Nanobody variants against restriction endonuclease subunit S

The target is restriction endonuclease subunit S from Pseudomonadota, possibly a single domain of it.

Target sequence: MVYPKLRFPQFKDCEGWRVVRISDLLVEKKRPVKLENETEYCLVTVKRRHGGITLREVAKGKEIKVQSQFRVFTDDFLISKRQIVHCACGVLPEELDGSIVSNEYSVLNAKENVNITFFNYFCHQPIVEKSFLDCSSGIVIEKMLFKLDEWMKQEFYFPKNPKEQQAIADCLSSLDKLINEENEQIGRLKDHKKGLMQQLFPNI

Starting nanobody, numbered sequentially along the chain: QLQLVESGGGLVQAGGSMRLSCAASGSIRKYLMGWHRQAPGKQRELVAAIQSAGPYYDDSVKGRFTISRDNTKNTVYLQMNSLKVEDTAVYYCARIVVSGPPKVYWGQGTQVTVSS

Co-folded model of the target and the binder:
Amino acid sequence: MVYPKLRFPQFKDCEGWRVVRISDLLVEKKRPVKLENETEYCLVTVKRRHGGITLREVAKGKEIKVQSQFRVFTDDFLISKRQIVHCACGVLPEELDGSIVSNEYSVLNAKENVNITFFNYFCHQPIVEKSFLDCSSGIVIEKMLFKLDEWMKQEFYFPKNPKEQQAIADCLSSLDKLINEENEQIGRLKDHKKGLMQQLFPNI
Amino acid sequence: QLQLVESGGGLVQAGGSMRLSCAASGSIRKYLMGWHRQAPGKQRELVAAIQSAGPYYDDSVKGRFTISRDNTKNTVYLQMNSLKVEDTAVYYCARIVVSGPPKVYWGQGTQVTVSS
């Protein structure tokens, strides 16, 4: 077992991180959806470089070319089979609860005593990111395909205490929330500046 | 029930700009918020949406419209640039719920008219 270089004081005397398999942490979920022609569905995309999961399309069932679709819910962990070599993975946010994805995605859920928000940050480690490539096959990186069954057998050091997982997740997610709010404020300031330019200069 | 009130609509000449605002009665932080529009004789269509990971845009407005939000004021904005006559519609602020039977919670709407 190993110890992190920095550890919250309440865990300093706790057991170190132990080796686990990904299959001990996650389970694959498949929830087929029968598409109805006139029903609208929300399709999502998983952004590269841990960029999160966003709405991609709202379409009626008859407009969706790939008919084999699967329901995804809040706290599902999604992996883009084709883009995971660029770290296209993430947790489905509450905003997109009940969306659908094709079989281009692996859909996983946390097992008992596994915090999915922590697991998402855990995947930011270089050793885990390397495992995405190592468990993908193809001649060139742009055409590699992820092999979930191989990745599920990969082993990593992992903190088994859910309280430690939660403490780390809370710390990192609080920073991300601040970053997101600053980005939204920047967007609003850009819009305001654009509006002022139009008003302060004749014929803009 | 979250109440949504749109403002900022009106008449604008083609090529012009307009900013719509949507004030919500409560927190919008964890919701998929959006703008839909309904042109005369047409069905209501999603124009743009915003959530924590970033915005979505319909192809017809991409590059011209920008959605943003202020979570501290519970307000969603739609900046519309390079307006076309085809953008003429009633614009509705919405909370979009994707799970279960799909449901959209609408505001009252604000008219945007683009003259040539």
């Amino acid at each position: 077992m190993v110890y992190p270089k920095l550890r919250f004081p309440q865990f300093k005397d706790c057991e170190g991180w132990r080796v686990v398999r990904i299959s001990d942490l996650l389970v694959e979920k498949k929830r087929p959806v029968k598409l109805e022609n006139e029903t609208e569905y929300c399709l999502v995309t998983v952004k590269r470089r841990h960029g999160g999961i966003t709405l991609r399309e709202v379409a009626k069932g008859k407009e969706i070319k790939v008919q084999s679709q699967f329901r995804v819910f809040t706290d599902d962990f999604l992996i883009s089979k084709r883009q995971i070599v660029h770290c296209a993975c993430g947790v489905l946010p509450e905003e997109l609860d009940g969306s659908i994805v094709s079989n281009e995605y692996s859909v996983l859920n946390a097992k008992e005593n596994v915090n999915i928000t922590f697991f998402n940050y855990f995947c930011h480690q270089p050793i885990v990111e390397k495992s995405f490539l190592d468990c993908s096959s193809g001649i060139v990186i742009e055409k590699m395909l992820f092999k979930l069954d191989e990745w599920m057998k990969q082993e990593f050091y992992f903190p088994k205490n859910p309280k430690e997982q939660q403490a780390i997740a809370d710390c990192l997610s609080s920073l991300d929330k601040l970053i997101n709010e600053e980005n939204e404020q920047i967007g609003r300031l850009k819009d305001h500046k654009k509006g002022l330019m139009q008003q302060l200069f004749p014929n803009i | 029930q979250l109440q949504l009130v749109e403002s900022g609509g009106g008449l604008v000449q083609a090529g012009g700009s307009m900013r719509l605002s949507c004030a919500a009665s409560g927190s919008i932080r964890k919701y998929l918020m959006g703008w839909h529009r309904q042109a005369p004789g047409k069905q209501r269509e999603l124009v743009a949406a915003i959530q924590s990971a970033g915005p979505y845009y319909d192809d017809s407005v991409k590059g011209r419209f920008t959605i943003s939000r202020d979570n501290t004021k519970n307000t969603v904005y739609l900046q519309m640039n390079s307006l076309k006559v085809e953008d003429t519609a009633v614009y509705y602020c919405a909370r979009i719920v994707v799970s279960g039977p799909p449901k959209v919670y609408w505001g009252q709407g604000t008219q945007v008219t683009v003259s040539s």

Every verdict on binding here comes from a predicted interface score, and the structures too are computed, not measured.

Design 1. The binder's Y31, in CDR1, only grazes target E95. What happens when Y31A removes its ring? Prediction: The replacement is expected to hurt. No reliable pose emerges, and so faint a contact does not explain the loss.

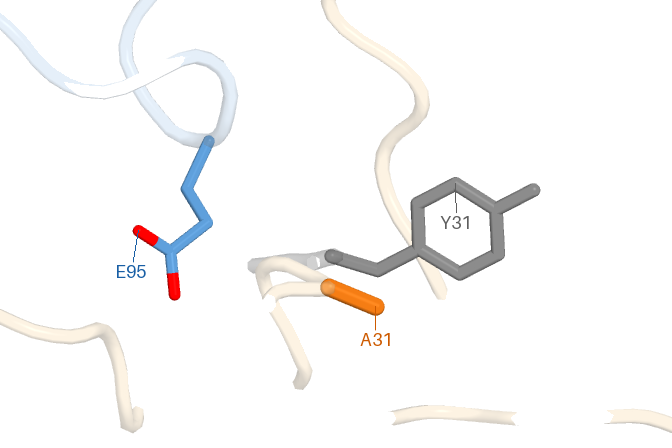
Y31A laid onto the earlier pose near target E95, with the old side chain gray, the new one orange and target residues blue. Here and below, any dashes link polar atoms that lie close in one sampled model; a bond that most other predictions lack is treated as absent in the text.

Design 2. In the binder's CDR2, G54 brushes target T54, while Y56 rests against target L55 and R56. How do G54L and Y56W fare together? Prediction: The pair is inferior by the score. Its placement is uncertain; added bulk may crowd the interface, but neither replacement can be blamed alone.

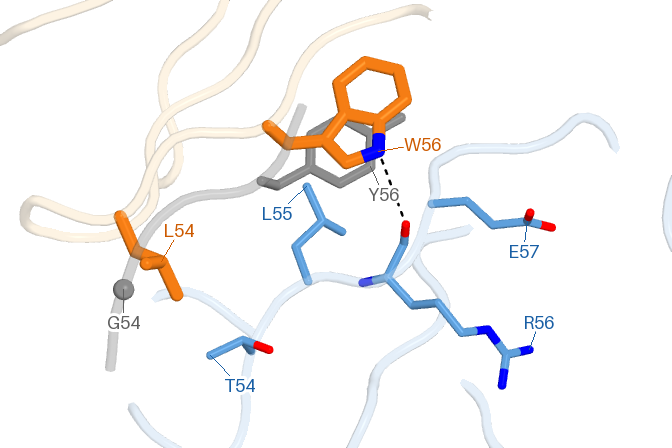
G54L and Y56W with target T54, L55, R56 and E57.

Design 3. The binder's V98, in CDR3, lies against target C42 and L96, and its Y31 skims target E95. What follows from Y31R with V98S? Prediction: Predicted affinity falls. The complex cannot be modelled with confidence. Serine may give up useful nonpolar packing, though the arginine could also be responsible.

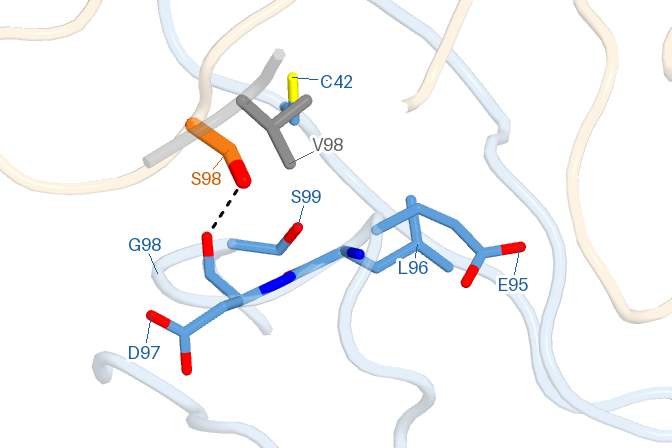
V98S with target C42, E95, L96, D97, G98 and S99.

Design 4. S52 in CDR2 hydrogen-bonds to target E95 through both backbone and side chain. Does S52R suit this acidic neighbour? Prediction: The replacement is predicted to be deleterious. No dependable pose results. Despite its complementary charge, arginine is probably too long to reproduce serine's close bond.

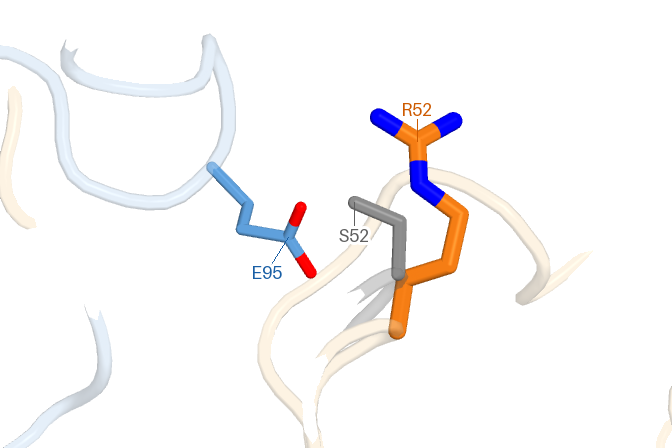
S52R beside target E95.

Design 5. The binder's R29, in CDR1, forms a salt bridge with target E181, and its Y56 meets target L55 and R56. What of the conservative pair R29K and Y56F? Prediction: This is expected to be a weaker binder. Its contacts are unresolved. Charge and ring both survive, so arginine's geometry or tyrosine's hydroxyl may matter.

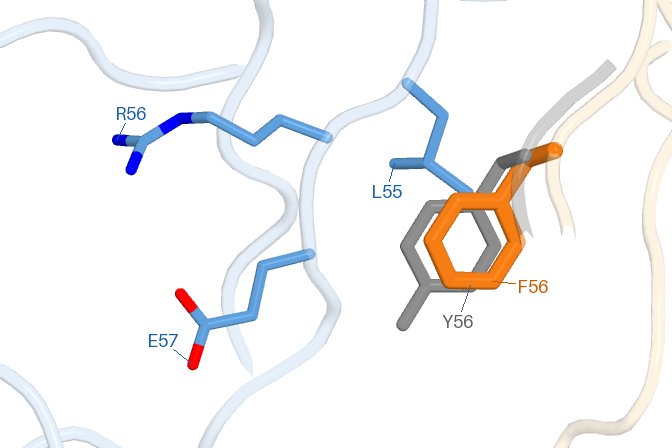
Y56F with target L55, R56 and E57.

Design 6. The binder's S99, in CDR3, hydrogen-bonds to target D97, both backbone to backbone and through its side chain. What does the extra methyl of S99T do? Prediction: It is expected to hurt. The binding arrangement is unclear, but since the hydroxyl remains, threonine's branching may be what fits poorly.

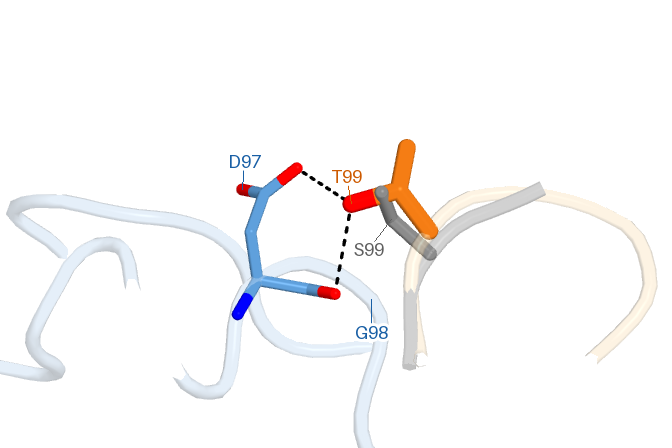
S99T beside target D97 and G98.

Design 7. What if R29S alone removes the binder's salt bridge to target E181? Prediction: Predicted affinity drops. There is no trustworthy pose to inspect. A long or charged side chain may be useful here, at least in the starting nanobody.

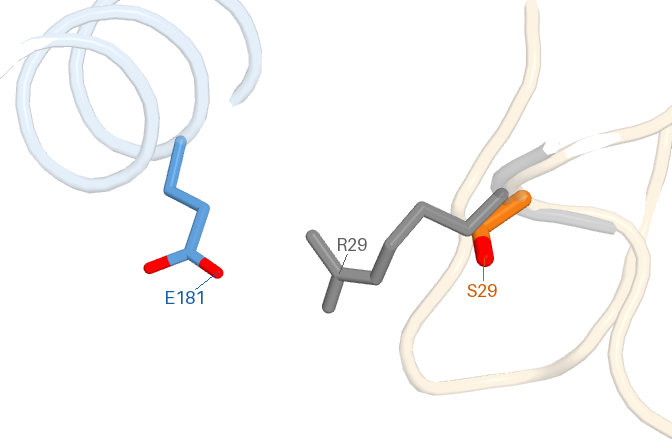
R29S near target E181.

Design 8. L32 in CDR1 sits just within reach of target L55, E95 and L96. How does L32R fare among these mixed neighbours? Prediction: It is inferior by the score, and the start remains the running best. With no firm placement, one can only infer that a charge sits badly beside the target's leucines.

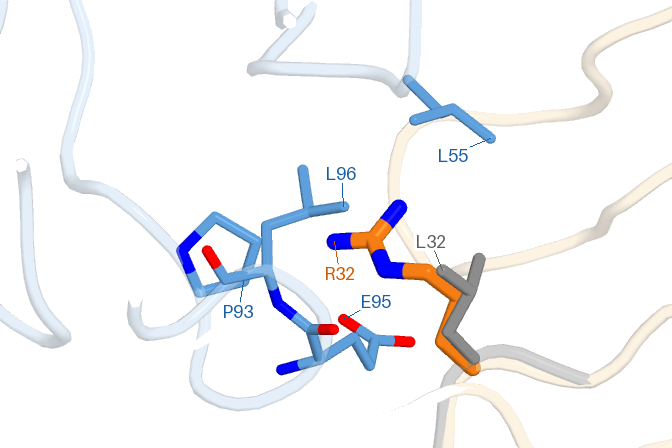
L32R laid onto the earlier pose, with target L55, P93, E95 and L96.

Design 9. Q51 in CDR2 hydrogen-bonds to the backbone of target I53 and leans on target T54 and E95. What happens when Q51N shortens it by one carbon? Prediction: Predicted affinity rises sharply, and this becomes the running best. N51 keeps the I53 bond and E95 packing and adds a hydrogen bond to E95, while binder A53 gains contact with target I53. The shorter amide probably lets the loop seat more snugly.

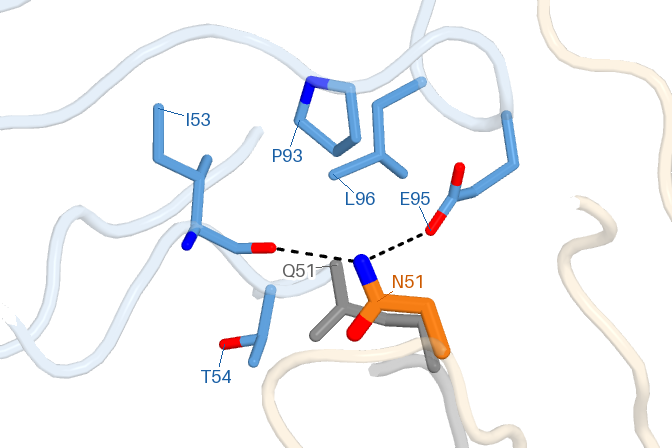
Q51N with target I53, T54, P93, E95 and L96.

Design 10. In the running best, binder S99 bonds to both the backbone and side chain of target D97. What does S99G change? Prediction: It is predicted to be neutral and is not kept. The bond between backbones persists, although binder S52 loses a bond to target E95 and binder Q79 loses contact with target D191. The hydroxyl at 99 appears dispensable.

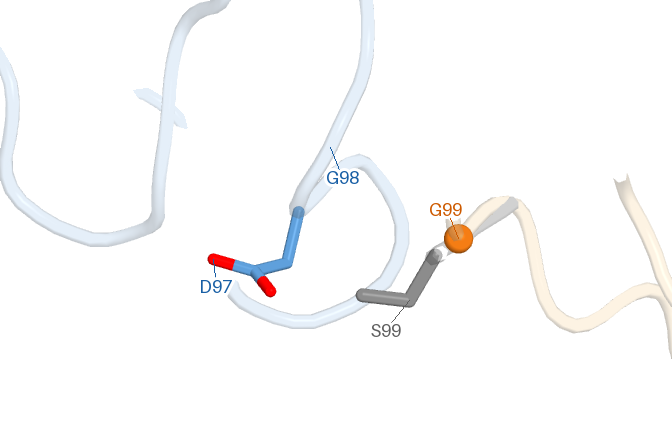
S99G beside target D97 and G98.

Design 11. Binder R29 now lies against the similarly charged target K177, and P102 in CDR3 touches target E40 and C42. What comes of R29E with P102I? Prediction: The pair is superior by the score, and both are carried forward. E29 forms a salt bridge with K177, though it is close to the target's negative E181, and I102 meets target E40 and Y41. Binder N51 gains contact with target T54, while binder V98 parts from target L96 and S99. Charge reversal, new packing or both may account for the gain.

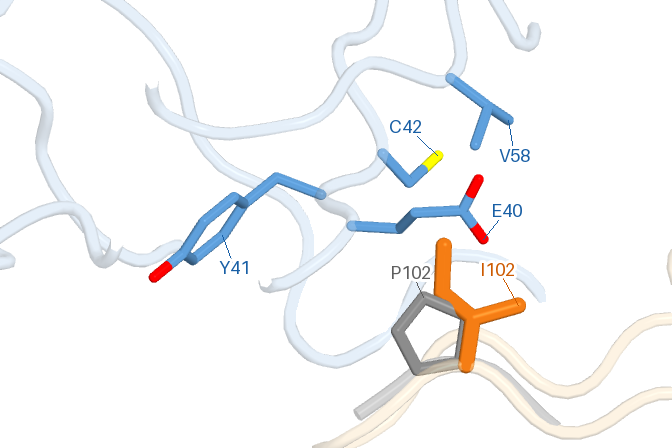
P102I with target E40, Y41, C42 and V58.

Design 12. Binder E29 pairs with target K177 while lying near target E181. Does shortening it by E29D matter? Prediction: Predicted affinity is about unchanged, and E29 stays. D29 makes no lasting target contact, which suggests that the salt bridge contributes little overall.

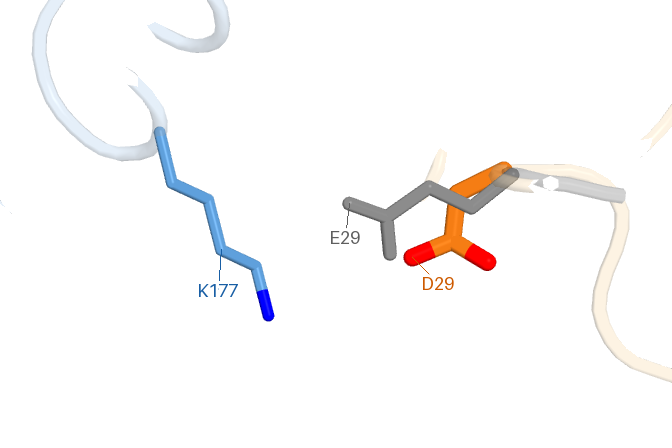
E29D near target K177.

Design 13. A49 in CDR2 only just reaches target L55. How is the larger side chain of A49L received? Prediction: The design is expected to be a much weaker binder. No convincing complex forms in the model, perhaps because leucine needs more room than this site offers.

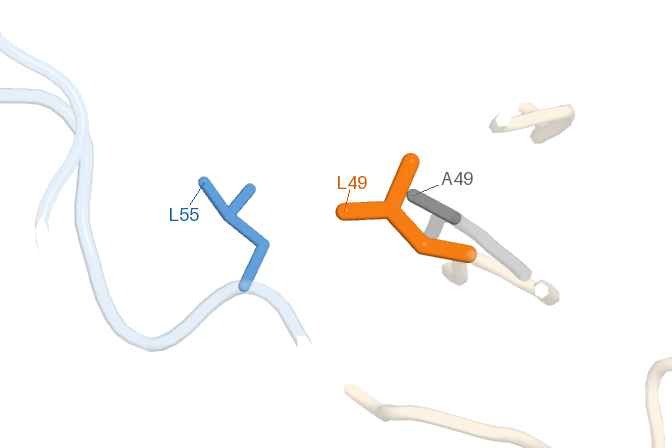
A49L beside target L55.

Design 14. The backbone of binder G54 hydrogen-bonds to target T54, which binder P55 lightly touches. What about G54L with P55F? Prediction: The pair is predicted to be strongly deleterious. The pose is undetermined. Glycine and proline may set the shape of CDR2, but G54L, though shared with design 2, is never tested alone.

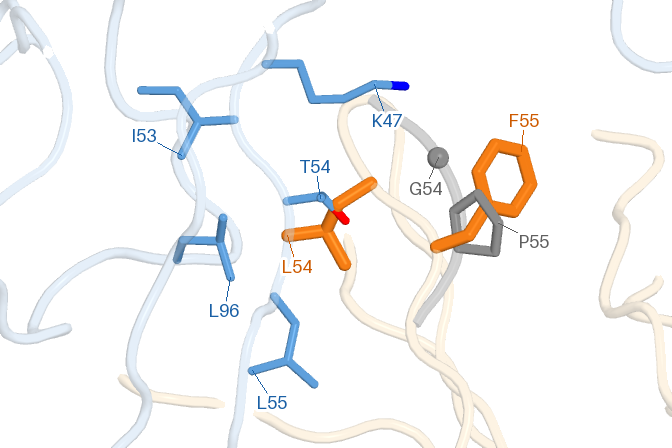
G54L and P55F laid onto the earlier pose, with target K47, I53, T54, L55 and L96.

Design 15. Binder V98 now rests only on target C42. What does V98P do to CDR3? Prediction: It is expected to help, and it joins the running best. P98 nestles against target C42, E95 and L96. Binder I102 adds target C42 and V58, and the binder's framework L46 also reaches V58. Meanwhile binder S99 loses hydrogen bonds to target D97, and binder N51 leaves target T54. Proline plausibly holds the loop in a shape whose broader packing outweighs these losses.

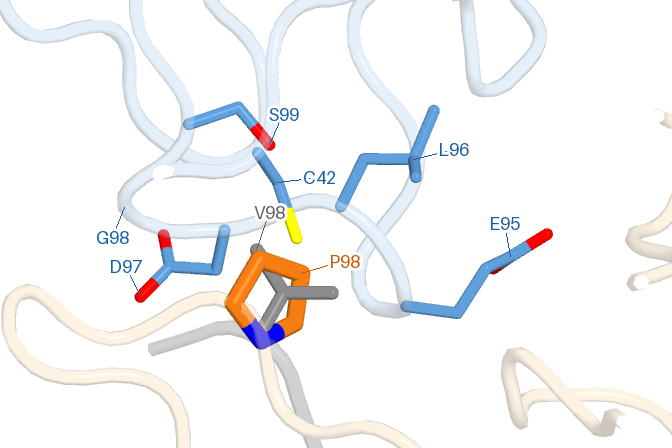
V98P with target C42, E95, L96, D97, G98 and S99.

Design 16. Binder L32 now presses against target L55 and E95. What is the effect of L32E? Prediction: Predicted affinity falls steeply. The new contacts cannot be established. Repulsion from E95 is possible, but arginine also fares poorly here, so lost nonpolar packing is the simpler inference.

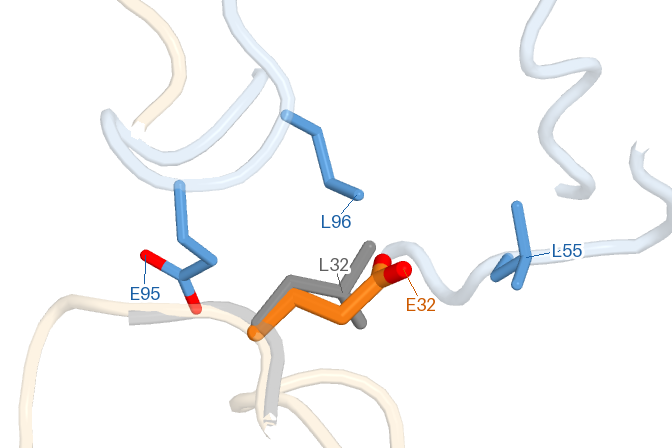
L32E laid onto the earlier pose, with target L55, E95 and L96.

Design 17. Binder N51 and S52 both hydrogen-bond to target E95, and N51 also holds the backbone of target I53. How do N51R and S52R compare? Prediction: The pair is far inferior by the score. The model settles on no credible pose. As in design 4, close fit seems to count for more than opposite charge, though the two replacements are not separated here.

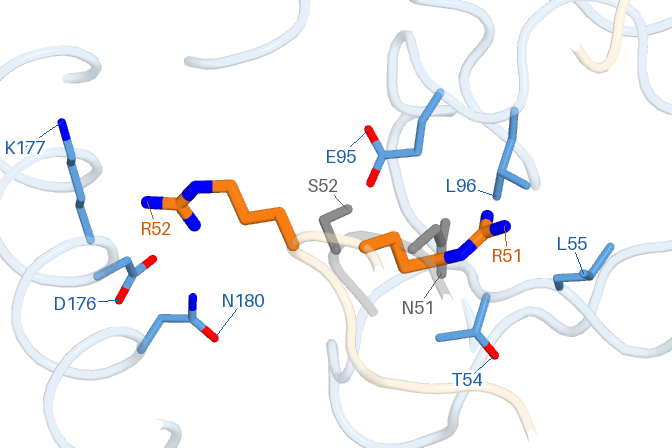
N51R and S52R with target T54, L55, E95, L96, D176, K177 and N180.

The overall best is design 15, which carries R29E, Q51N, V98P and P102I. It is expected to be a much stronger binder than the start, and its interface is modelled with confidence.

Final sequence: QLQLVESGGGLVQAGGSMRLSCAASGSIEKYLMGWHRQAPGKQRELVAAINSAGPYYDDSVKGRFTISRDNTKNTVYLQMNSLKVEDTAVYYCARIVPSGPIKVYWGQGTQVTVSS

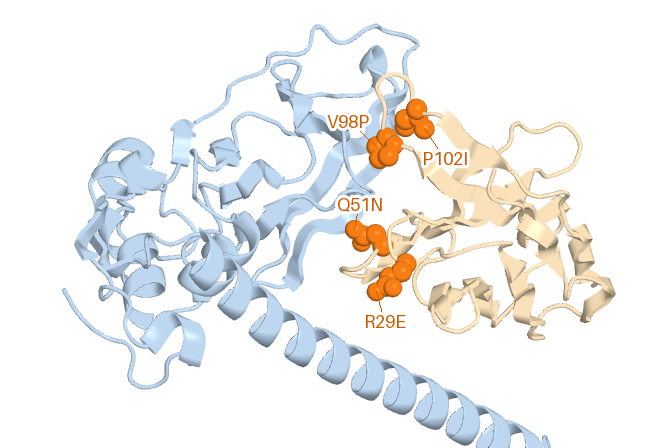
The final complex, with the target pale blue, the binder pale orange and side chains that differ from the start as orange spheres.

What, then, does this target want from a binder? The predictions favor short polar side chains at binder positions 51 and 52, where asparagine and serine hydrogen-bond to target E95 and the asparagine also reaches the backbone of target I53. Nearby, binder A53 bonds through its backbone to target K47 and fits against target G52 and I53. The binder's nonpolar L32 and aromatic Y56 both cover target L55.

In CDR3, the predictions favor proline at 98, against target C42, E95 and L96. Isoleucine at 102 spans target E40, Y41, C42 and V58, although its benefit is never separated from that of R29E. The salt bridge from binder E29 and the hydroxyl of binder S99 appear to matter little.

The predictions disfavor either charge at binder position 32, alanine at 31, leucine at 49, arginine at 52, threonine at 99 and, in the starting nanobody, serine at 29. Bulky pairs across 54 to 56 also fare poorly. Around target E95, they favor compact hydrogen bonding and close packing over added positive charge.